Fitting an antibody to a Weeksellaceae DRBM protein

A glutamate sits on a strand of the target, a DRBM domain-containing protein from Weeksellaceae, with its negative charge right beside a greasy isoleucine. The binder facing this pair is an antibody Fv.

Target sequence: MVADIEQLKQTIQAKGFRVEHYESPMQFNIIVQTKTGDHCFGEIFTGCNVNERIIIKNRACEKLKELIKQN

Starting design: VH: EVQLVESGPALVKPTQTLTLTCSFSGFSLSTRPVYISWIRQPPGKALEWLALINLYDDNQYITYSSSLKTRLTISKDTSKSQVVLTMTNMDPVDTATYYCARITFSPRSKTYLIDLWGRGTLVTVSS VL: QPVLTQPPSASGTPGQRVTISCSGSSSNIGETIVSWYQQVPGTAPKLLIYGDSYRQSGVPDRFSGSKSATSASLAISGLQSEDEADYYCAAQDVSTNDYAVFGGGTKLTVL

This is the structural model for those sequences.
Amino acid sequence: MVADIEQLKQTIQAKGFRVEHYESPMQFNIIVQTKTGDHCFGEIFTGCNVNERIIIKNRACEKLKELIKQN
Amino acid sequence: EVQLVESGPALVKPTQTLTLTCSFSGFSLSTRPVYISWIRQPPGKALEWLALINLYDDNQYITYSSSLKTRLTISKDTSKSQVVLTMTNMDPVDTATYYCARITFSPRSKTYLIDLWGRGTLVTVSS
Amino acid sequence: QPVLTQPPSASGTPGQRVTISCSGSSSNIGETIVSWYQQVPGTAPKLLIYGDSYRQSGVPDRFSGSKSATSASLAISGLQSEDEADYYCAAQDVSTNDYAVFGGGTKLTVL
């Protein structure tokens, strides 16, 4: 899961797109800048336990995989 | 046009349960994380945050004010473009204007922000 | 009972610079992001500043925000009569998990 995010970030960077990953007690976000614009994936973390944060991150990975396929 | 419209009773008796509806329109639920939040303001007093709920997909992400969470329930029906807040055991100190507000993520600042407020609805709790 | 502390009032004359302070703690301002709202009497709040120092679209550049340690400040330069309003700071609280904790508000009077 965490390793999947880092591999996906590397794949996106290899395609020439900029990727930013922000994580704090308050939020989780990944921003991918492509030629068609910014794509944001993430959620507010305030009030989330560890399992909920894992679910959020897994959803973000699936969206990143879809973005890679489309670009 | 992006809109948030609060509706509900203007008058509630002590001990009753308040139900408020936020009707939203004019923005996408699929391109960025988006939430609806409820905030209240007693007459002449400060703003107080109550709850938030995500609008993205069928999953529910909900957080409540730590001081009021036992009295609050928030839910959504995105097919009706509505978010509903209930607050139990109303008391005269709960008299306030209740606002529906939108929370979005800004890629520029990389933070979440309350970027749009409804007009608010005044709820008076009086015997 | 507001979590963040603001002066209850502030004043200035047209053209002056006014600052409004917002004092919090390590669990809110110190660890999180500050925003500022303007509320003209009888209306809903309007976002001015988010992400500590970013201006919302349509907000004049004479409004600016800053943060240091557990405090934040809103500055209004070139004060104008339409700036007369209530101003609120807000932050998140990582200890209670509250998404927003607000200041008590500052009533700005333009003399």
């Amino acid at each position: 899961m965490v390793a999947d995010i880092e591999q996906l970030k590397q794949t996106i960077q290899a395609k020439g797109f900029r990727v930013e990953h922000y994580e704090s007690p308050m939020q989780f976000n990944i921003i991918v800048q492509t030629k068609t614009g910014d794509h944001c994936f993430g959620e507010i973390f305030t009030g989330c336990n560890v399992n909920e944060r894992i679910i959020i991150k897994n959803r973000a990975c699936e969206k990143l995989k879809e973005l890679i396929k489309q670009n | 046009e992006v809109q948030l419209v609060e509706s509900g009773p203007a008058l509630v008796k002590p001990t009753q349960t308040l139900t408020l509806t936020c009707s939203f329109s004019g923005f996408s639920l699929s391109t960025r994380p988006v939430y609806i939040s409820w905030i209240r303001q007693p007459p002449g007093k400060a703003l107080e945050w109550l709850a938030l709920i995500n609008l993205y997909d069928d999953n529910q992400y909900i957080t409540y004010s730590s001081s009021l969470k036992t009295r609050l329930t928030i839910s959504k029906d995105t097919s009706k473009s509505q978010v509903v807040l209930t607050m139990t055991n109303m008391d005269p100190v709960d008299t306030a204007t209740y606002y529906c507000a939108r929370i979005t993520f800004s890629p520029r600042s990389k933070t979440y922000l309350i970027d749009l407020w409804g007009r608010g609805t005044l709820v008076t709790v009086s015997s | 009972q507001p979590v963040l502390t603001q002066p209850p009032s502030a004043s200035g004359t047209p053209g002056q610079r006014v600052t409004i302070s917002c004092s919090g703690s390590s669990s809110n301002i110190g660890e999180t992001i500050v925003s500022w709202y303007q509320q003209v009497p009888g209306t809903a709040p309007k976002l001015l500043i988010y992400g500590d120092s970013y201006r919302q679209s349509g907000v004049p550049d004479r409004f600016s925000g800053s943060k240091s340690a557990t405090s934040a400040s809103l500055a209004i330069s070139g004060l104008q009569s339409e700036d007369e309003a209530d101003y609120y700071c807000a932050a998140q609280d990582v200890s209670t998990n509250d998404y927003a904790v607000f200041g008590g508000g500052t009533k700005l009077t333009v003399l």

Binder residues are marked HC for heavy chain or LC for light chain, and unmarked residues belong to the target. Numbering is sequential along each chain. Every structure and outcome here comes from a model's prediction, with no experiment behind it. Each variant is built on and compared with the template, the best design so far.

Do HC Tyr56Gln, HC Asn59Ser and LC Tyr99Phe together reduce affinity? No, they raise predicted affinity greatly, and this becomes the template. The pose shifts: HC 56 leaves Lys63 to hydrogen-bond with the Cys40 backbone, while HC 59 trades packing against Arg59 for a hydrogen bond to Glu43. HC Asn54 also bonds to Glu43, and LC 99 stays against Ile44. Better pairing of the glutamate may explain the gain, though no single edit can take credit.

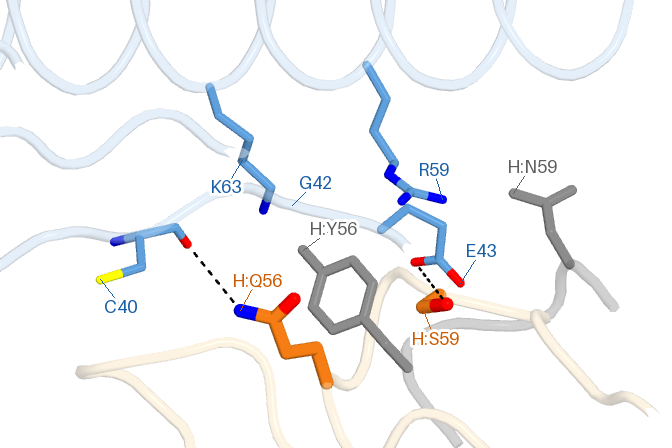
HC Tyr56Gln and HC Asn59Ser, with old side chains gray, new ones orange, and target Cys40, Glu43, Arg59 and Lys63 blue. Each close-up shows one of several predicted models, with close polar atoms joined by dashes; the text counts only contacts that most of the models share.

Does binding get worse or better with HC Arg32Ser, HC Tyr61His and HC Pro107Arg? Worse, the prediction says. HC Arg107 gains salt bridges to Glu20 and Asp38, and HC Ser32 rests against Cys40. But HC His61 loses the tyrosine's packing with Ile44 and Cys48 and its bond to the Thr46 backbone, which may outweigh those gains.

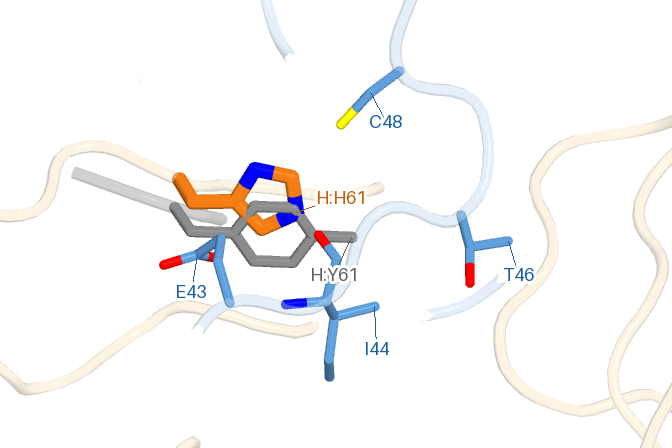
HC Tyr61His with target Glu43, Ile44, Thr46 and Cys48.

Would HC Pro33Thr, HC Tyr35Phe and HC Tyr61Gln disrupt binding? Yes, modelled binding is badly disrupted. Lacking a hydroxyl, HC Phe35 keeps its packing but cannot hydrogen-bond to Glu43 or the Ile44 backbone. HC 33 lets go of Cys40, and HC 61 of Thr46 and Cys48. Any of these losses could contribute.

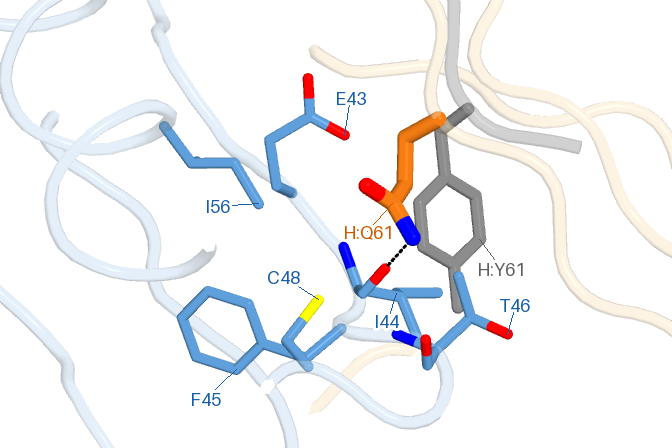
HC Tyr61Gln with target Glu43, Ile44, Thr46 and Cys48.

If we introduce HC Tyr61Trp alone, does binding go down? Yes, it is predicted to drop. The larger ring reaches Glu52 and Ile56, but stops packing against Ile44 and moves its backbone hydrogen bond from Thr46 to Ile44. HC Ser59 also loses Glu43. Extra reach seems a poor exchange for the tyrosine's fit.

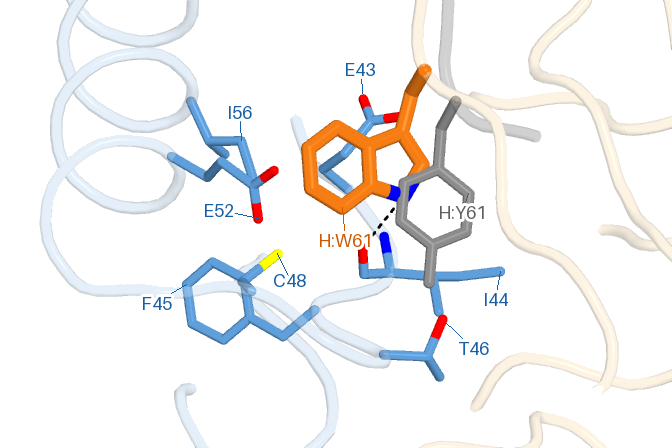
HC Tyr61Trp with target Ile44, Thr46, Glu52 and Ile56.

Would a variant with HC Gln56Tyr and LC Thr32Ser bind better or worse than the template? Far worse, by the computation. The restored tyrosine in CDR-H2 bonds to Glu43 and the Gly42 backbone instead of the Cys40 backbone, while HC Asn54 and HC Ser59 lose Glu43, as though displaced. LC Ser32 also only grazes Met26, where threonine sits snugly, so the blame may be shared.

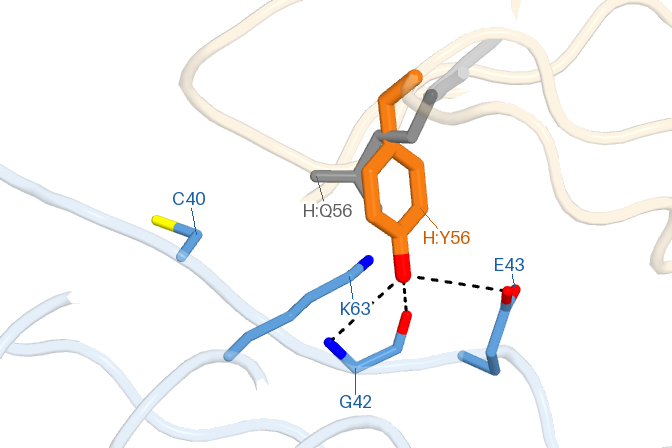
HC Gln56Tyr with target Cys40, Gly42, Glu43 and Lys63.

Are HC Pro33Tyr, HC Asp58Glu and HC Tyr61Ile likely to strengthen binding? No, they are expected to weaken it greatly. In the template, these positions hold Cys40 and Gly42, the helix residues Arg59 and Lys63, and the patch around Ile44. The variant has no reliably predicted placement, so contacts cannot say which edit matters.

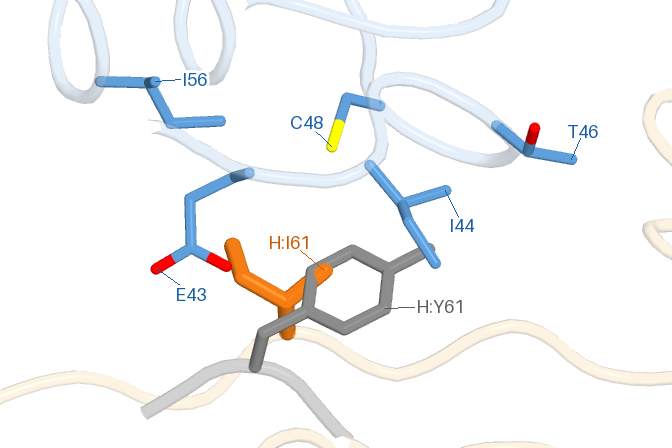
HC Tyr61Ile with target Glu43, Ile44, Thr46 and Cys48.

Does HC Leu29Val reduce affinity? Yes, predicted affinity falls sharply. Neither side chain keeps contact with the target, yet HC Asn54 and HC Ser59 lose their bonds to Glu43. The leucine may support CDR-H1 and the neighbouring loop from within, though the contacts do not establish this.

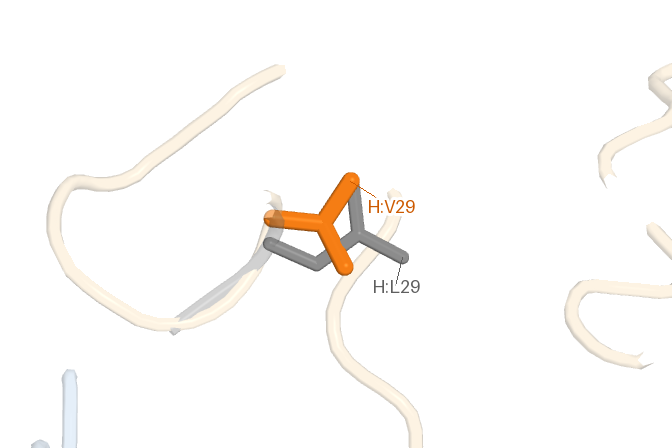
HC Leu29Val, with the old binder laid onto the new pose and no target residue near enough to draw.

Is binding worse or better with HC Ser59Thr? Much worse, in the model. Threonine leans against Arg59 instead of bonding to Glu43. HC Asn54 loses Glu43 too, and the Lys63 salt bridge passes from HC Asp58 to HC Asp57. The starting asparagine also lies against Arg59, which suggests that serine's small size helps it engage the glutamate.

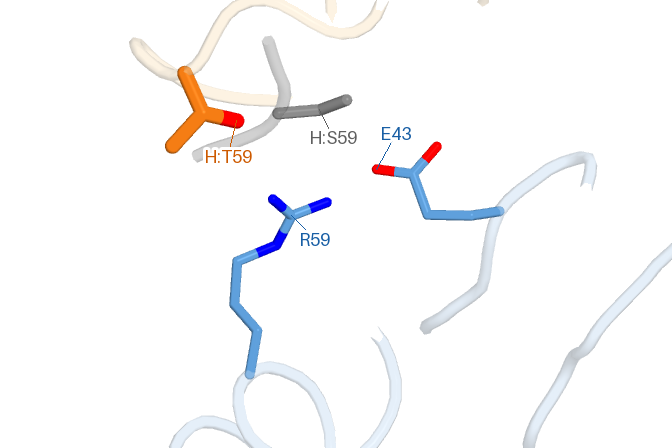
HC Ser59Thr with target Glu43 and Arg59.

Would LC Asn97Asp disrupt binding? No, it enhances predicted binding and joins the template. This CDR-L3 residue now lies against Thr46 as well as Gly47, and HC Ser59 gains a hydrogen bond to Arg59. The nearly identical shape may settle more closely onto the target loop, but the new charge has no evident partner.

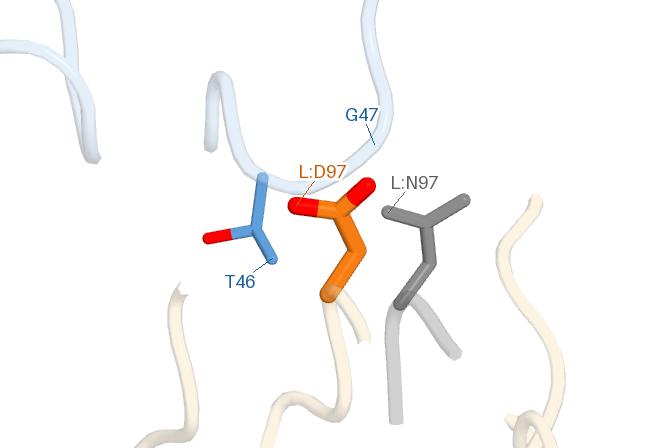
LC Asn97Asp with target Thr46 and Gly47.

If we introduce HC Tyr61Asp, does binding go down? Yes, computed binding drops steeply. The ring's packing and its bond to the Thr46 backbone disappear, and a negative charge lands near Glu43. Repulsion probably compounds the lost contact.

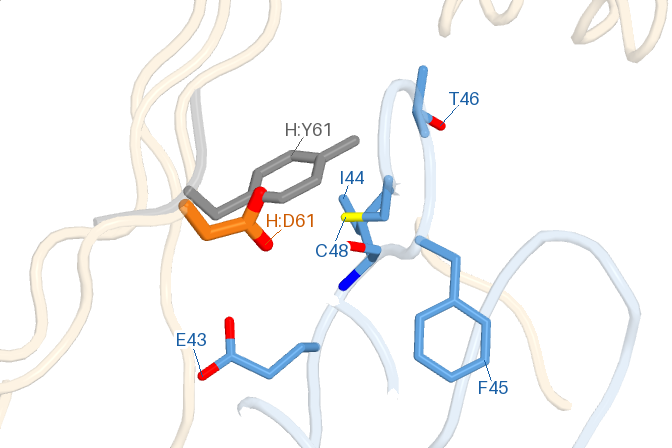
HC Tyr61Asp with target Glu43, Ile44, Thr46 and Cys48.

Would a variant with HC Leu113Thr, HC Ile114Leu and LC Asp98Ala bind better or worse than the template? Worse, according to the model. Neither CDR-H3 position holds the target before or after, and LC 98 only brushes Thr46 either way. Elsewhere, HC Leu52 loses its packing with Ile44 and LC Asp97 with Thr46, hinting at an indirect effect on loop shape.

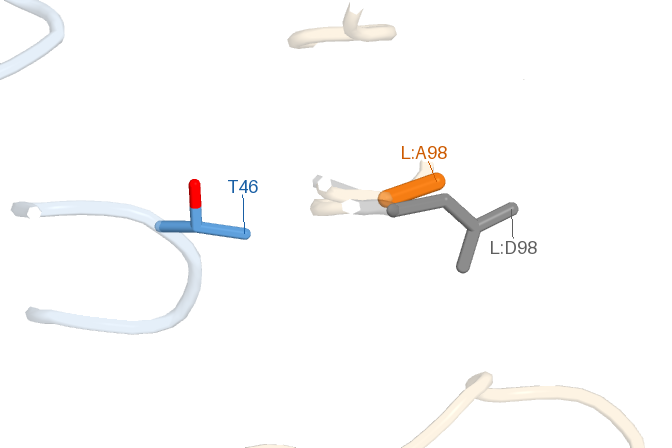
LC Asp98Ala with target Thr46.

Are HC Ser30Thr and HC Pro107Ile likely to strengthen binding? Yes, that is the prediction, and both enter the template. In CDR-H3, proline scarcely reaches Ile31, whereas isoleucine nestles against Ile31 and Asp38. HC 30 stays off the target. Added nonpolar packing is the plausible cause, although the edits are not tested separately.

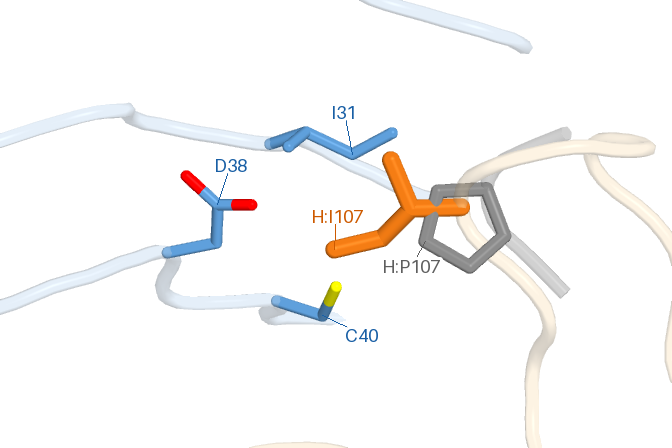
HC Pro107Ile with target Ile31, Asp38 and Cys40.

Does HC Arg32Val reduce affinity? Yes, modelled affinity falls a long way. In this template the arginine lies against Cys40, which the short, branched valine hardly reaches. HC Pro33 also loses packing with Gly42 and HC Tyr35 with Glu43, so the edit may unsettle much of CDR-H1.

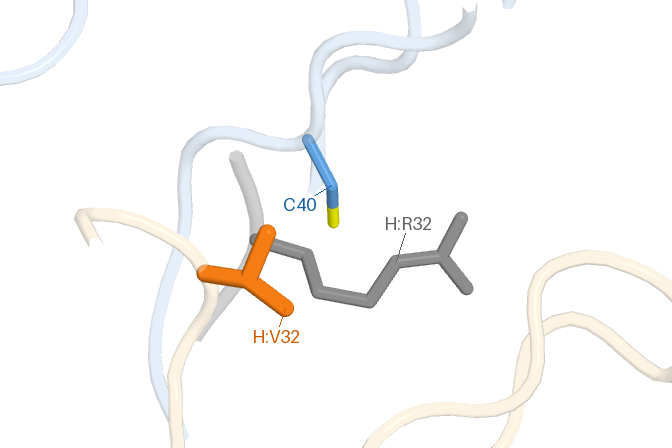
HC Arg32Val with target Cys40.

Does binding get worse or better with HC Tyr35Asn and HC Asp58Thr? It is expected to get worse. HC Asn35 merely skims Ile44, losing the tyrosine's packing and hydrogen bonds at Glu43 and Ile44. HC Thr58 gives up Arg59 and the Lys63 salt bridge. Either the looser strand or the looser helix could be responsible.

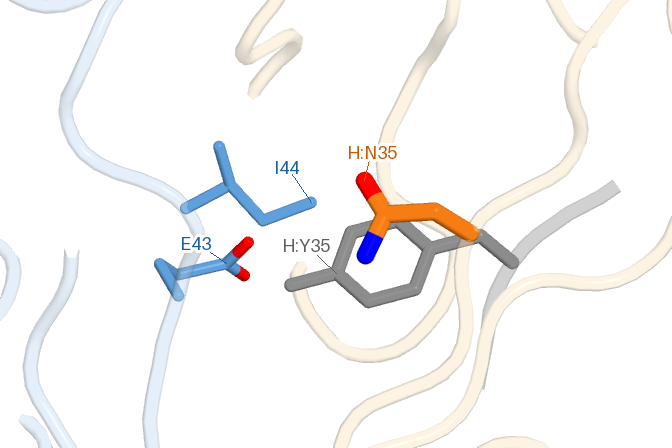
HC Tyr35Asn with target Glu43 and Ile44.

Would HC Tyr112Asn and LC Phe99Val disrupt binding? Yes, predicted binding suffers. The tyrosine spans Gln27, Asn29, Glu43 and Ile44, bonding to Asn29 and the Glu43 backbone. Asparagine manages only a bond to Gln27 and contact with Ile44. LC Val99 still meets Ile44, so the lost tyrosine is a reasonable suspect, though unproven.

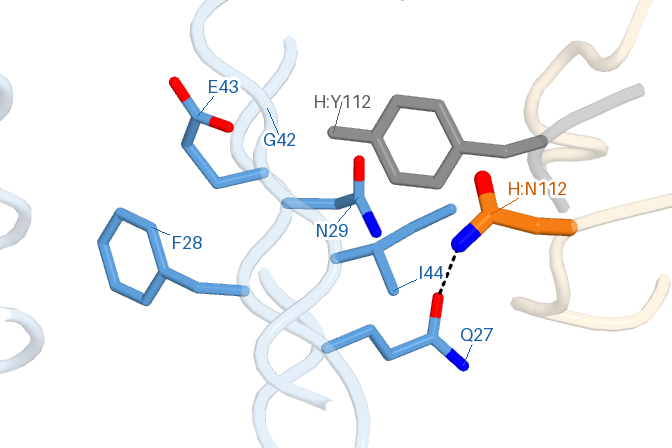
HC Tyr112Asn with target Gln27, Asn29, Glu43 and Ile44.

If we introduce HC Pro33Gly, does binding go down? Yes, the model shows a large drop. The proline ring covers Cys40 and Gly42, while glycine only just reaches Gly42. HC Asn54 and HC Ser59 again lose Glu43. Proline probably supplies both a packing surface and loop stiffness.

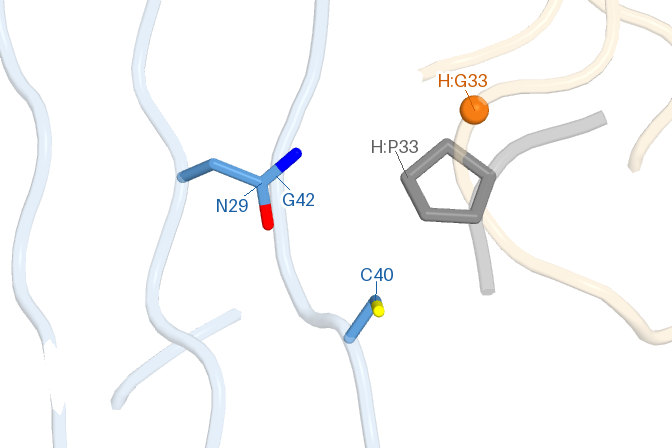
HC Pro33Gly with target Asn29, Cys40 and Gly42.

The best design overall carries HC Ser30Thr, HC Tyr56Gln, HC Asn59Ser, HC Pro107Ile, LC Asn97Asp and LC Tyr99Phe. It is predicted to bind far better than the start, with a confidently modelled interface.

Final design: VH: EVQLVESGPALVKPTQTLTLTCSFSGFSLTTRPVYISWIRQPPGKALEWLALINLQDDSQYITYSSSLKTRLTISKDTSKSQVVLTMTNMDPVDTATYYCARITFSIRSKTYLIDLWGRGTLVTVSS VL: QPVLTQPPSASGTPGQRVTISCSGSSSNIGETIVSWYQQVPGTAPKLLIYGDSYRQSGVPDRFSGSKSATSASLAISGLQSEDEADYYCAAQDVSTDDFAVFGGGTKLTVL

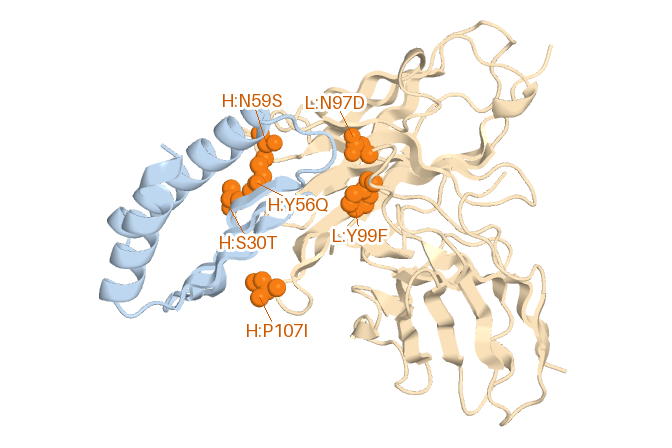
The whole final complex, with the target pale blue, the binder pale orange and side chains that differ from the start as orange spheres.

The predictions favor a binder that surrounds Glu43 with neutral hydrogen-bond donors: HC Tyr35, HC Asn54 and a small serine at HC 59. Next door, Ile44 wants aromatic and nonpolar cover from HC Tyr35, HC Leu52, HC Tyr61, HC Tyr112 and LC Phe99. Tyrosine seems to suit this stretch because it can pack and bond to the backbone at once, and every variant replacing it at HC 61 fares worse.

Around that core, the predictions favor a long arginine at HC 32 and a rigid proline at HC 33 against Cys40, a nonpolar HC 107 against Ile31, and aspartates at HC 58 beside Lys63 and at LC 97 beside Thr46 and Gly47. They argue against negative charge near Glu43, extra bulk at HC 59 or HC 61, and trimming HC Leu29, which appears to matter without holding the target at all.